The target was deoxyuridine 5'-triphosphate nucleotidohydrolase from Araneus ventricosus.

Target sequence: MSPAPLQVDYELTQPFAVAPTVFDGESPGIDFYYPKNGIGLVIEDGRQVTINTHVIVRLSKGMVGVLMDKSSVVTHKGLKVEAGLIDTGYRGEISVVLSNLSGAQKTIKPEEPIAQMFLHVAHHHTLRKVDKIAADTNRGTRGFGTEQSVNRNNANELKKCEIL

Starting nanobody, numbered sequentially along its chain: QVQLVESGGGLVQAGGSLRLSCVVSGSTIGGYALGWYRQAPGKQRELVAAIYSDGDTYYVDSVKGRFTISKDNAKKTVYLQMNSLKPEDTADYFCNLNRVSGGYYSVWGQGTQVTVSS

This is the structural model for those sequences.
């Protein structure tokens, strides 16, 4: 017998809430939207807003939700979602925090997507303090793809790693 | 003090047209979201249409194709052209502006009555 597919139950707590959606193509995220109870927002550069979606979710046992940027929101609007963990047992309304980092005034309209949520398995863990962690891996202590000089006597162009 | 004054309401037969105006004093309007709400007797106030600082618009489904929102920044005025009016459009119509700057800022007008007779 095949296991049942993973399911996320949702509730709209207000008639003006917009139902979350799952894009039926390649995207794994659950999209959340600006509700229909007002004309939307005009947000000045450098300002932050909290948007109550009026959506409650029930995640499957052992799962958590991670609120993240949608590429269309970040690329088109320049609005950054402040990441949030949605615990398996959280039964409050989902809120999305957006920061305008675009350098210009931006708008959010009713029914526009404002964030997406990915599901992640919630692993059990405990913490143990140790005196020292050895740097005995291939990565060692190297960070974010930026390295000290590499041998440049080859004719290759210099590349920079950009964080997106 | 920023103030919004609506005008252009009145009595009209079904199928007719009205143009509402909302004049803003005490501020420019180009940096705000502006919109129209309506409230029928005994009902909650509901969104009708909005126009944003970038010129984009939004309409609720019940008015799409019949109502058009526009603005004139120089005259500090926002308009609602209402065509093909129906009795269910009867309501008080309110203008609103908002912006998030140092906090959420929102101002309302006092409204103008629209009555659509069958």
């Amino acid at each position: 017998m095949s296991p049942a597919p993973l399911q996320v139950d949702y509730e709209l707590t207000q008639p003006f809430a917009v139902a979350p959606t799952v894009f039926d193509g390649e995207s794994p995220g659950i999209d959340f939207y600006y509700p229909k109870n007002g004309i939307g927002l005009v947000i000045e550069d450098g300002r932050q807003v909290t948007i109550n979606t009026h959506v409650i979710v029930r995640l499957s046992k052992g799962m958590v939700g991670v609120l993240m940027d949608k590429s269309s929101v970040v690329t088109h609007k320049g609005l950054k979602v402040e990441a949030g963990l949605i615990d398996t047992g959280y039964r409050g309304e989902i809120s999305v925090v957006l920061s305008n980092l675009s350098g210009a005034q931006k708008t959010i309209k009713p029914e526009e997507p404002i964030a997406q949520m990915f599901l992640h398995v919630a692993h059990h863990h405990t913490l143990r303090k140790v005196d020292k962690i050895a740097a005995d891996t291939n990565r060692g202590t190297r960070g974010f793809g930026t390295e000290q000089s590499v041998n440049r006597n080859n004719a290759n162009e210099l590349k920079k790693c950009e964080i997106l | 003090q920023v103030q919004l004054v609506e005008s252009g309401g009145g009595l009209v037969q079904a199928g007719g047209s009205l143009r509402l105006s909302c004049v803003v004093s005490g501020s420019t309007i180009g940096g705000y979201a502006l919109g129209w709400y309506r409230q029928a007797p005994g009902k909650q106030r509901e969104l009708v249409a909005a126009i944003y600082s970038d010129g984009d618009t939004y309409y609720v489904d019940s008015v799409k194709g019949r109502f058009t929102i526009s603005k004139d920044n120089a005259k500090k005025t926002v308009y609602l052209q209402m065509n093909s009016l129906k009795p269910e459009d009867t309501a008080d119509y309110f203008c609103n502006l908002n912006r998030v700057s140092g906090g959420y800022y929102s101002v309302w007008g006092q409204g103008t009555q629209v009555t659509v007779s069958s």

No measurements entered this account; every structure and outcome was predicted.

## Step 1: Gly102

The first edit put tyrosine in place of Gly102, a CDR3 residue that grazed the target's Arg47. Its predicted effect on binding was evaluated, and the call was neutral. The new ring rested against Arg47, but the binder's Tyr37 lost its packing on the target's Ile39, perhaps offsetting any gain. The parent sequence stayed unchanged.

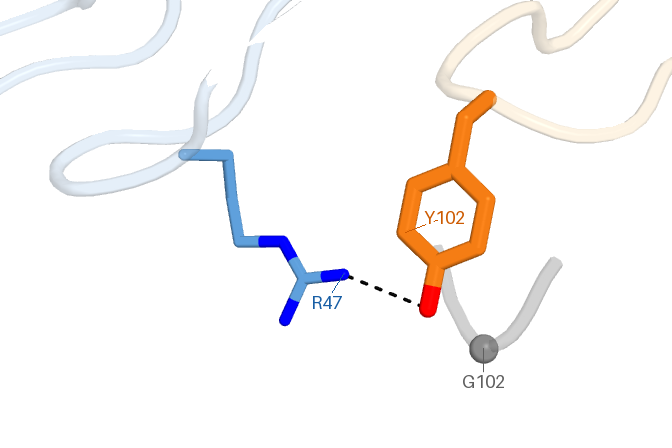
Tyrosine in place of Gly102 near the target's Arg47, with the old binder overlaid on the new pose (old side chain gray, new orange, target blue). Throughout, dashed lines are the polar contacts of just the one model drawn; the text follows the consensus of the predictions, so the two can differ.

## Step 2: Gly30 and Asp56

This step combined proline in place of Gly30, which had no stable target contact, with tyrosine in place of Asp56, which formed a salt bridge from CDR2 to the target's Lys109. The predicted outcome was a loss of binding. No reliable pose emerged, and both edits were dropped. Removing the charge pair or stiffening CDR1 could each have been responsible.

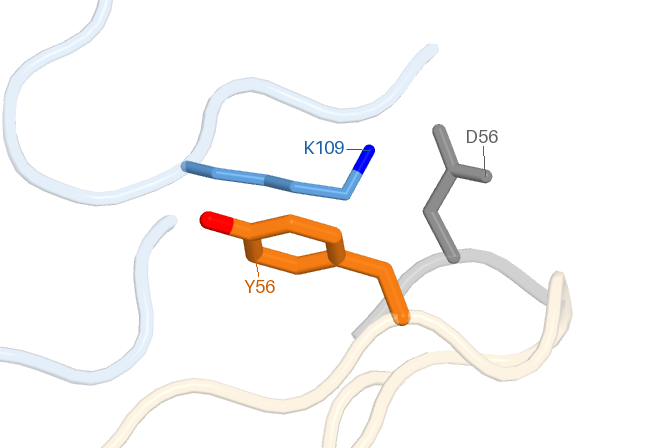
Tyrosine in place of Asp56, with the target's Lys109.

## Step 3: Arg99

Leucine went in place of Arg99, which lay against the target's Glu44 and formed a salt bridge with it. Introduced into this binder, leucine was a predicted setback for binding. The variant could not be placed confidently and was discarded. Leucine cannot pair with a carboxylate, so the missing charge probably mattered.

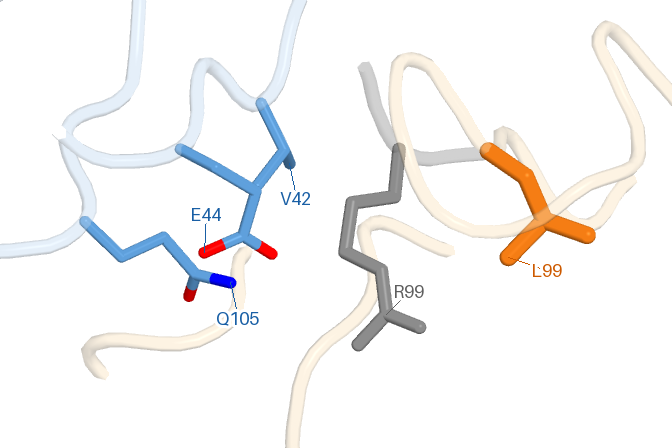
Leucine in place of Arg99, with the target's Val42, Glu44 and Gln105.

## Step 4: Tyr52 and Gly102

Arginine in place of Tyr52 came with phenylalanine in place of Gly102. Tyr52 hydrogen-bonded to the backbone of the target's Ile39 and packed against Ile39, Thr107 and Lys109, whereas Gly102 only brushed Arg47. The variant showed much poorer predicted binding, had no dependable pose and was not kept. Since a ring at 102 had been tolerated, suspicion fell on arginine, which removed aromatic packing and brought positive charge near Lys109, though it was never tested alone.

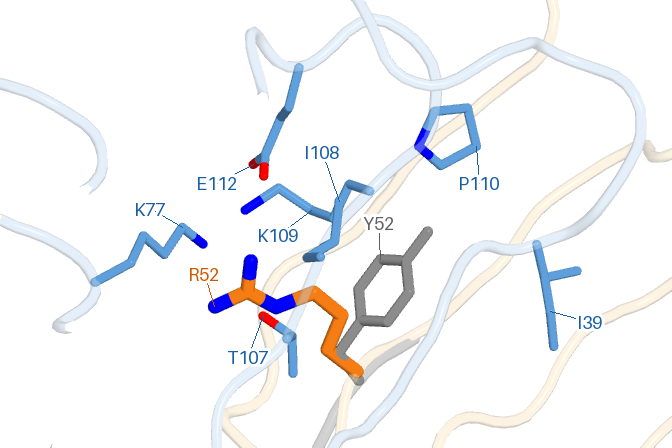
Arginine in place of Tyr52, overlaid on the earlier pose, with target residues including Ile39, Thr107 and Lys109.

## Step 5: Ile29

Next came leucine in place of Ile29, a CDR1 residue with no lasting target contact. What this gave was a large improvement in predicted binding, and the variant became the parent sequence. Leu29 made no steady contact either, but the binder's Asp54 gained a salt bridge to the target's Lys109, while its Arg99 and Val100 packed against the target's Val42 and Val49, respectively. The differently branched side chain may have helped indirectly by reseating the loops.

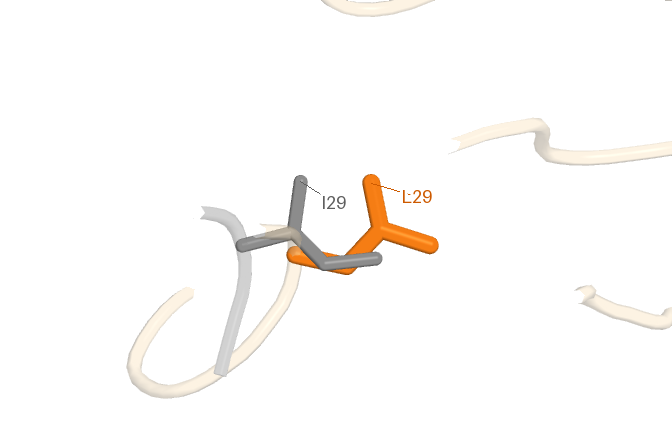
Leucine in place of Ile29, with no target residue close enough to draw.

## Step 6: Tyr32

Asparagine went in place of Tyr32, which only skimmed the target's Val42. The predicted effect on binding was detrimental, and the edit was dropped. Asn32 skimmed Val42 too, and CDR3 even gained contacts, so the interface did not explain the decline. The ring may have supported the binder's own loops.

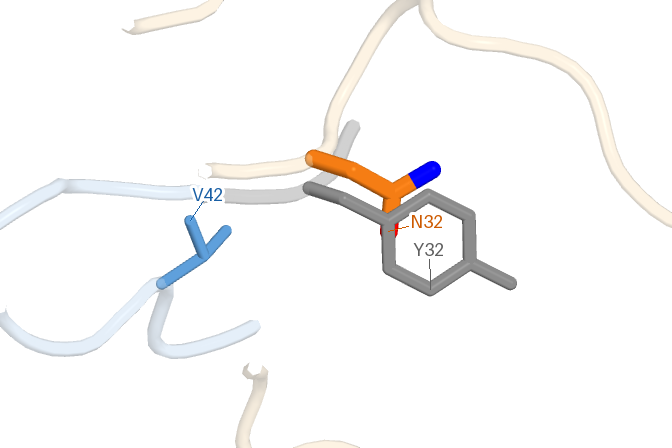
Asparagine in place of Tyr32, with the target's Val42.

## Step 7: Gly102

This edit put lysine in place of Gly102, still at the fringe of the target's Arg47. The call on predicted binding was favorable, and Lys102 joined the parent sequence. Lysine scarcely reached Arg47 and shared its charge, so the contacts offered no explanation.

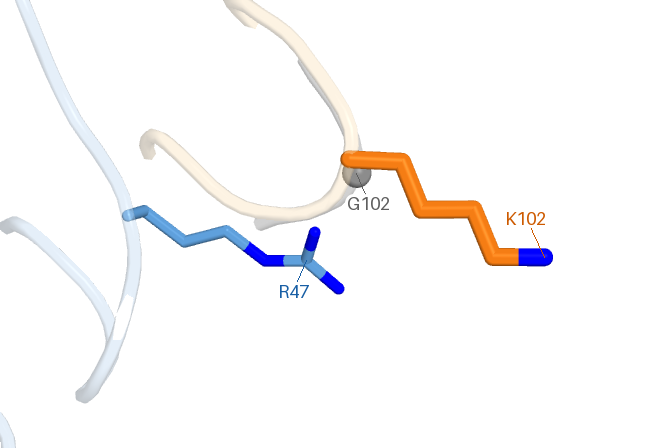
Lysine in place of Gly102, with the target's Arg47.

## Step 8: Gly31 and Ser53

Lysine in place of Gly31 was paired with alanine in place of Ser53. The Gly31 backbone hydrogen-bonded to the target's Gln105; Ser53 had by now lost its own initial bond to that residue. The predicted outcome was a gain in binding, and both edits were carried forward.

Lys31 only grazed the target's Val42 and Gln105, and Ala53 had no stable contact. However, the binder's Gly30 backbone and Arg99 now bonded to Gln105, and its Val100 packed against the target's Leu41. This rearrangement may explain the gain, but neither edit could be credited alone.

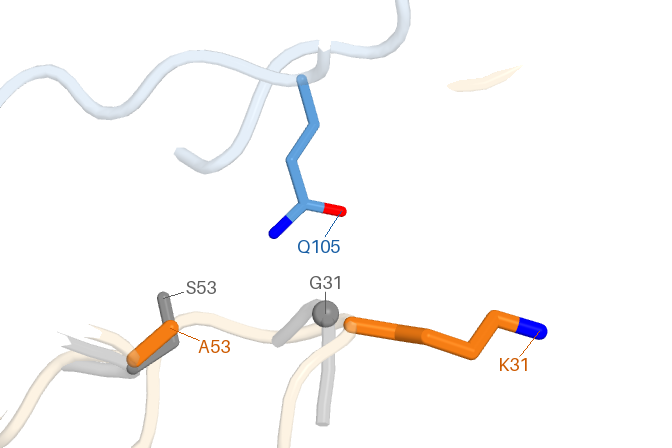
Lysine in place of Gly31 and alanine in place of Ser53, with the target's Gln105.

## Step 9: Ala33

Tryptophan went in place of Ala33, whose methyl group sat against the target's Ile39. In this binder, the edit was a large predicted setback and was rejected. No trustworthy pose was found, suggesting that the space beside Ile39 could not hold so bulky a ring.

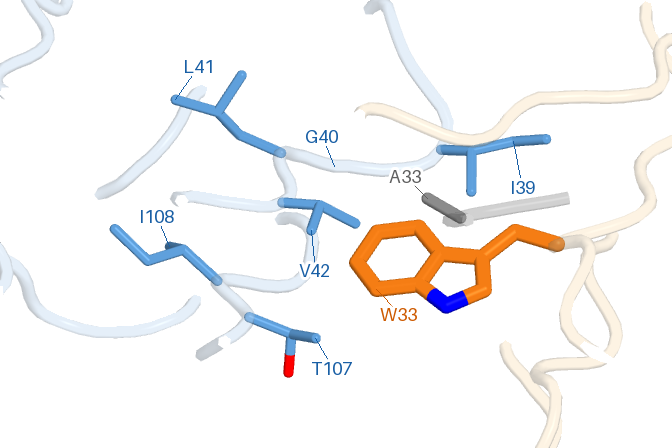
Tryptophan in place of Ala33, with target residues including Ile39, Gly40 and Val42.

## Step 10: Ala50 and Val100

Leucine in place of Ala50 accompanied glutamate in place of Val100. Ala50 touched the target's Ile39. Val100 packed against the target's Leu41 and Ile43, and made backbone-to-backbone hydrogen bonds with its Val42 and Glu44. The variant showed much poorer predicted binding and was set aside.

Leu50 met the target's Gly40 and Pro110 instead, and the binder's Ala33 also left Ile39. Glu100 kept the Val42 bond and touched the target's Val49, but lost valine's other contacts. Crowding at 50, a charge against a hydrophobic strand, or both probably shifted the binder.

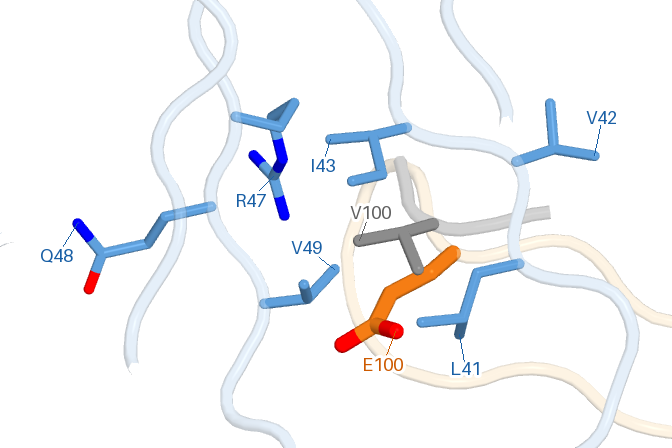
Glutamate in place of Val100, with target residues including Leu41, Val42, Ile43 and Val49.

## Step 11: Asn98

Histidine went in place of Asn98, which hydrogen-bonded to the backbone of the target's Gly40 and lay against its Leu41. What followed was a steep decline in predicted binding, so asparagine stayed. His98 packed against the target's Ile39 without the Gly40 bond, and the binder's Tyr37 lost its packing on the target's Gly38 and Ile39. The ring apparently could not reproduce the smaller amide's fit.

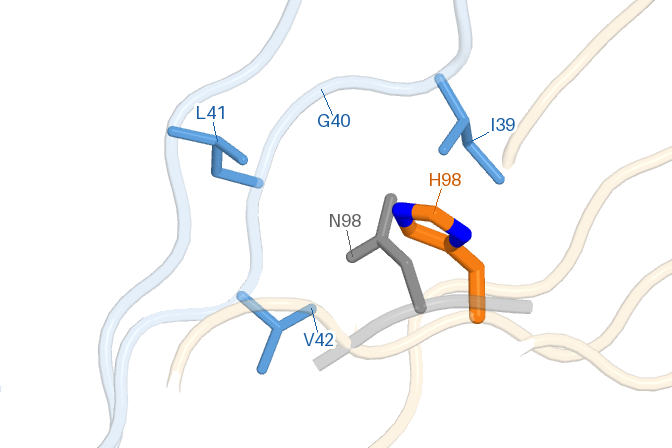
Histidine in place of Asn98, with the target's Ile39, Gly40, Leu41 and Val42.

## Step 12: Tyr32

Here isoleucine went in place of Tyr32, still only brushing the target's Val42. The predicted effect on binding was detrimental, and the edit was dropped. Ile32 brushed Val42 likewise, while contacts shifted elsewhere, including the loss of packing between the binder's Ala33 and the target's Ile39. With polar and aliphatic replacements both faring worse, tyrosine's ring plausibly helped shape the loop.

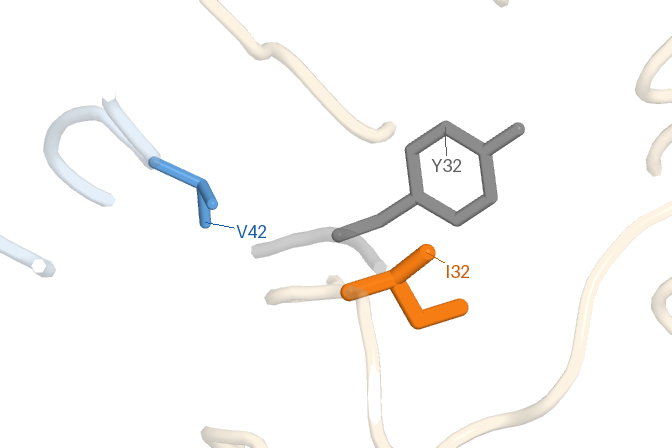
Isoleucine in place of Tyr32, with the target's Val42.

## Step 13: Gly30

Arginine went in place of Gly30, whose backbone bonded to the target's Gln105. On evaluation, the call for predicted binding was neutral, and glycine remained. Arg30 kept the same bond, which presumably needed only a suitably placed main chain.

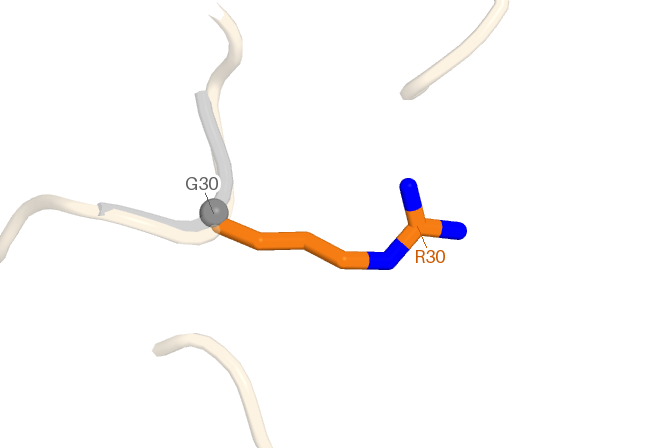
Arginine in place of Gly30, with no target residue near enough to draw.

## Step 14: Lys31

This edit put alanine in place of Lys31, which lightly touched the target's Val42 and Gln105. The predicted outcome was no real change in binding, and lysine was retained. Ala31 touched both just as lightly, suggesting that lysine's length and charge had contributed little in step 8.

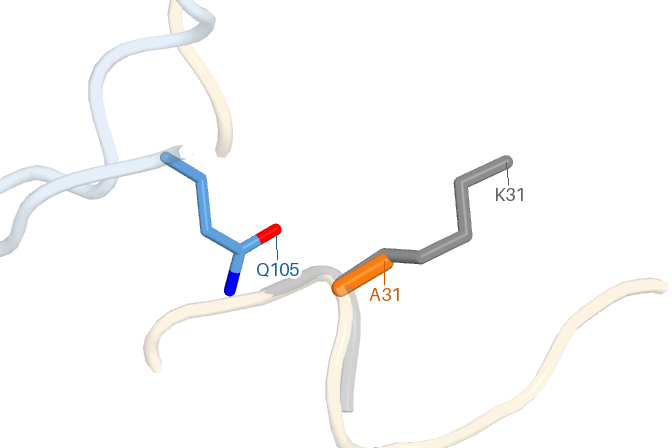
Alanine in place of Lys31, with the target's Gln105.

## Step 15: Asp54

Asparagine went in place of Asp54, a salt-bridge partner of the target's Lys109. Introduced into this binder, it was a neutral change for predicted binding and was not adopted. Asn54 made no steady contact, so that bridge seemed dispensable, perhaps because the binder's Asp56 also paired with Lys109.

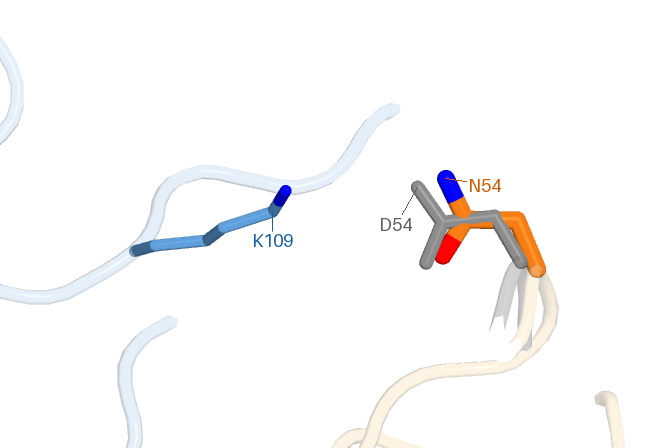
Asparagine in place of Asp54, with the target's Lys109.

## What the predictions favored

The best design came from step 8 and carried Leu29, Lys31, Ala53 and Lys102. It had a confidently modelled interface and far better predicted binding than the start.

Final sequence: QVQLVESGGGLVQAGGSLRLSCVVSGSTLGKYALGWYRQAPGKQRELVAAIYADGDTYYVDSVKGRFTISKDNAKKTVYLQMNSLKPEDTADYFCNLNRVSKGYYSVWGQGTQVTVSS

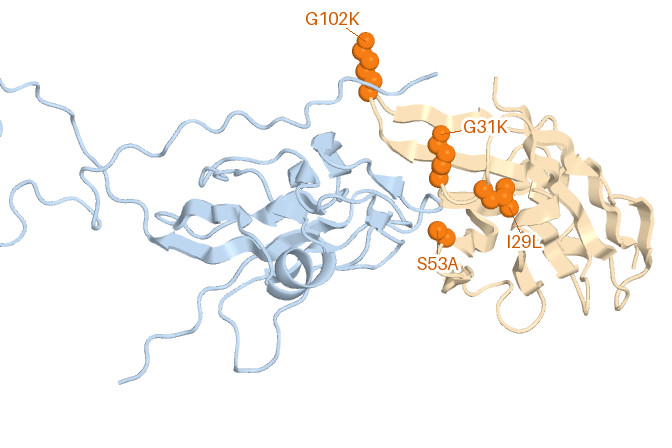
The final complex, target pale blue and binder pale orange, with side chains differing from the start as orange spheres.

The predictions favored a close fit around the target's Ile39, supplied by the binder's small Ala33 and Ala50, aromatic Tyr37 and Tyr52, and hydrophobic Leu47. Along the target's stretch from Gly40 to Glu44, they favored a compact amide at binder position 98, a positive charge at 99, and hydrophobic Val100 with its backbone pairing. The binder's Asp56 met the target's Lys109, and its Tyr58 covered the target's Pro110 and Glu111. The case for Ala50, Tyr52, Asp56 and Val100 rested on contacts and paired edits, while Tyr37, Leu47 and Tyr58 went untested.

Around that core, the predictions favored leucine at binder position 29, tyrosine at 32 and lysine at 102, despite little direct contact. They argued against extra bulk beside the target's Ile39, disturbing the bond to its Gly40, and leaving its Glu44 without a charged partner.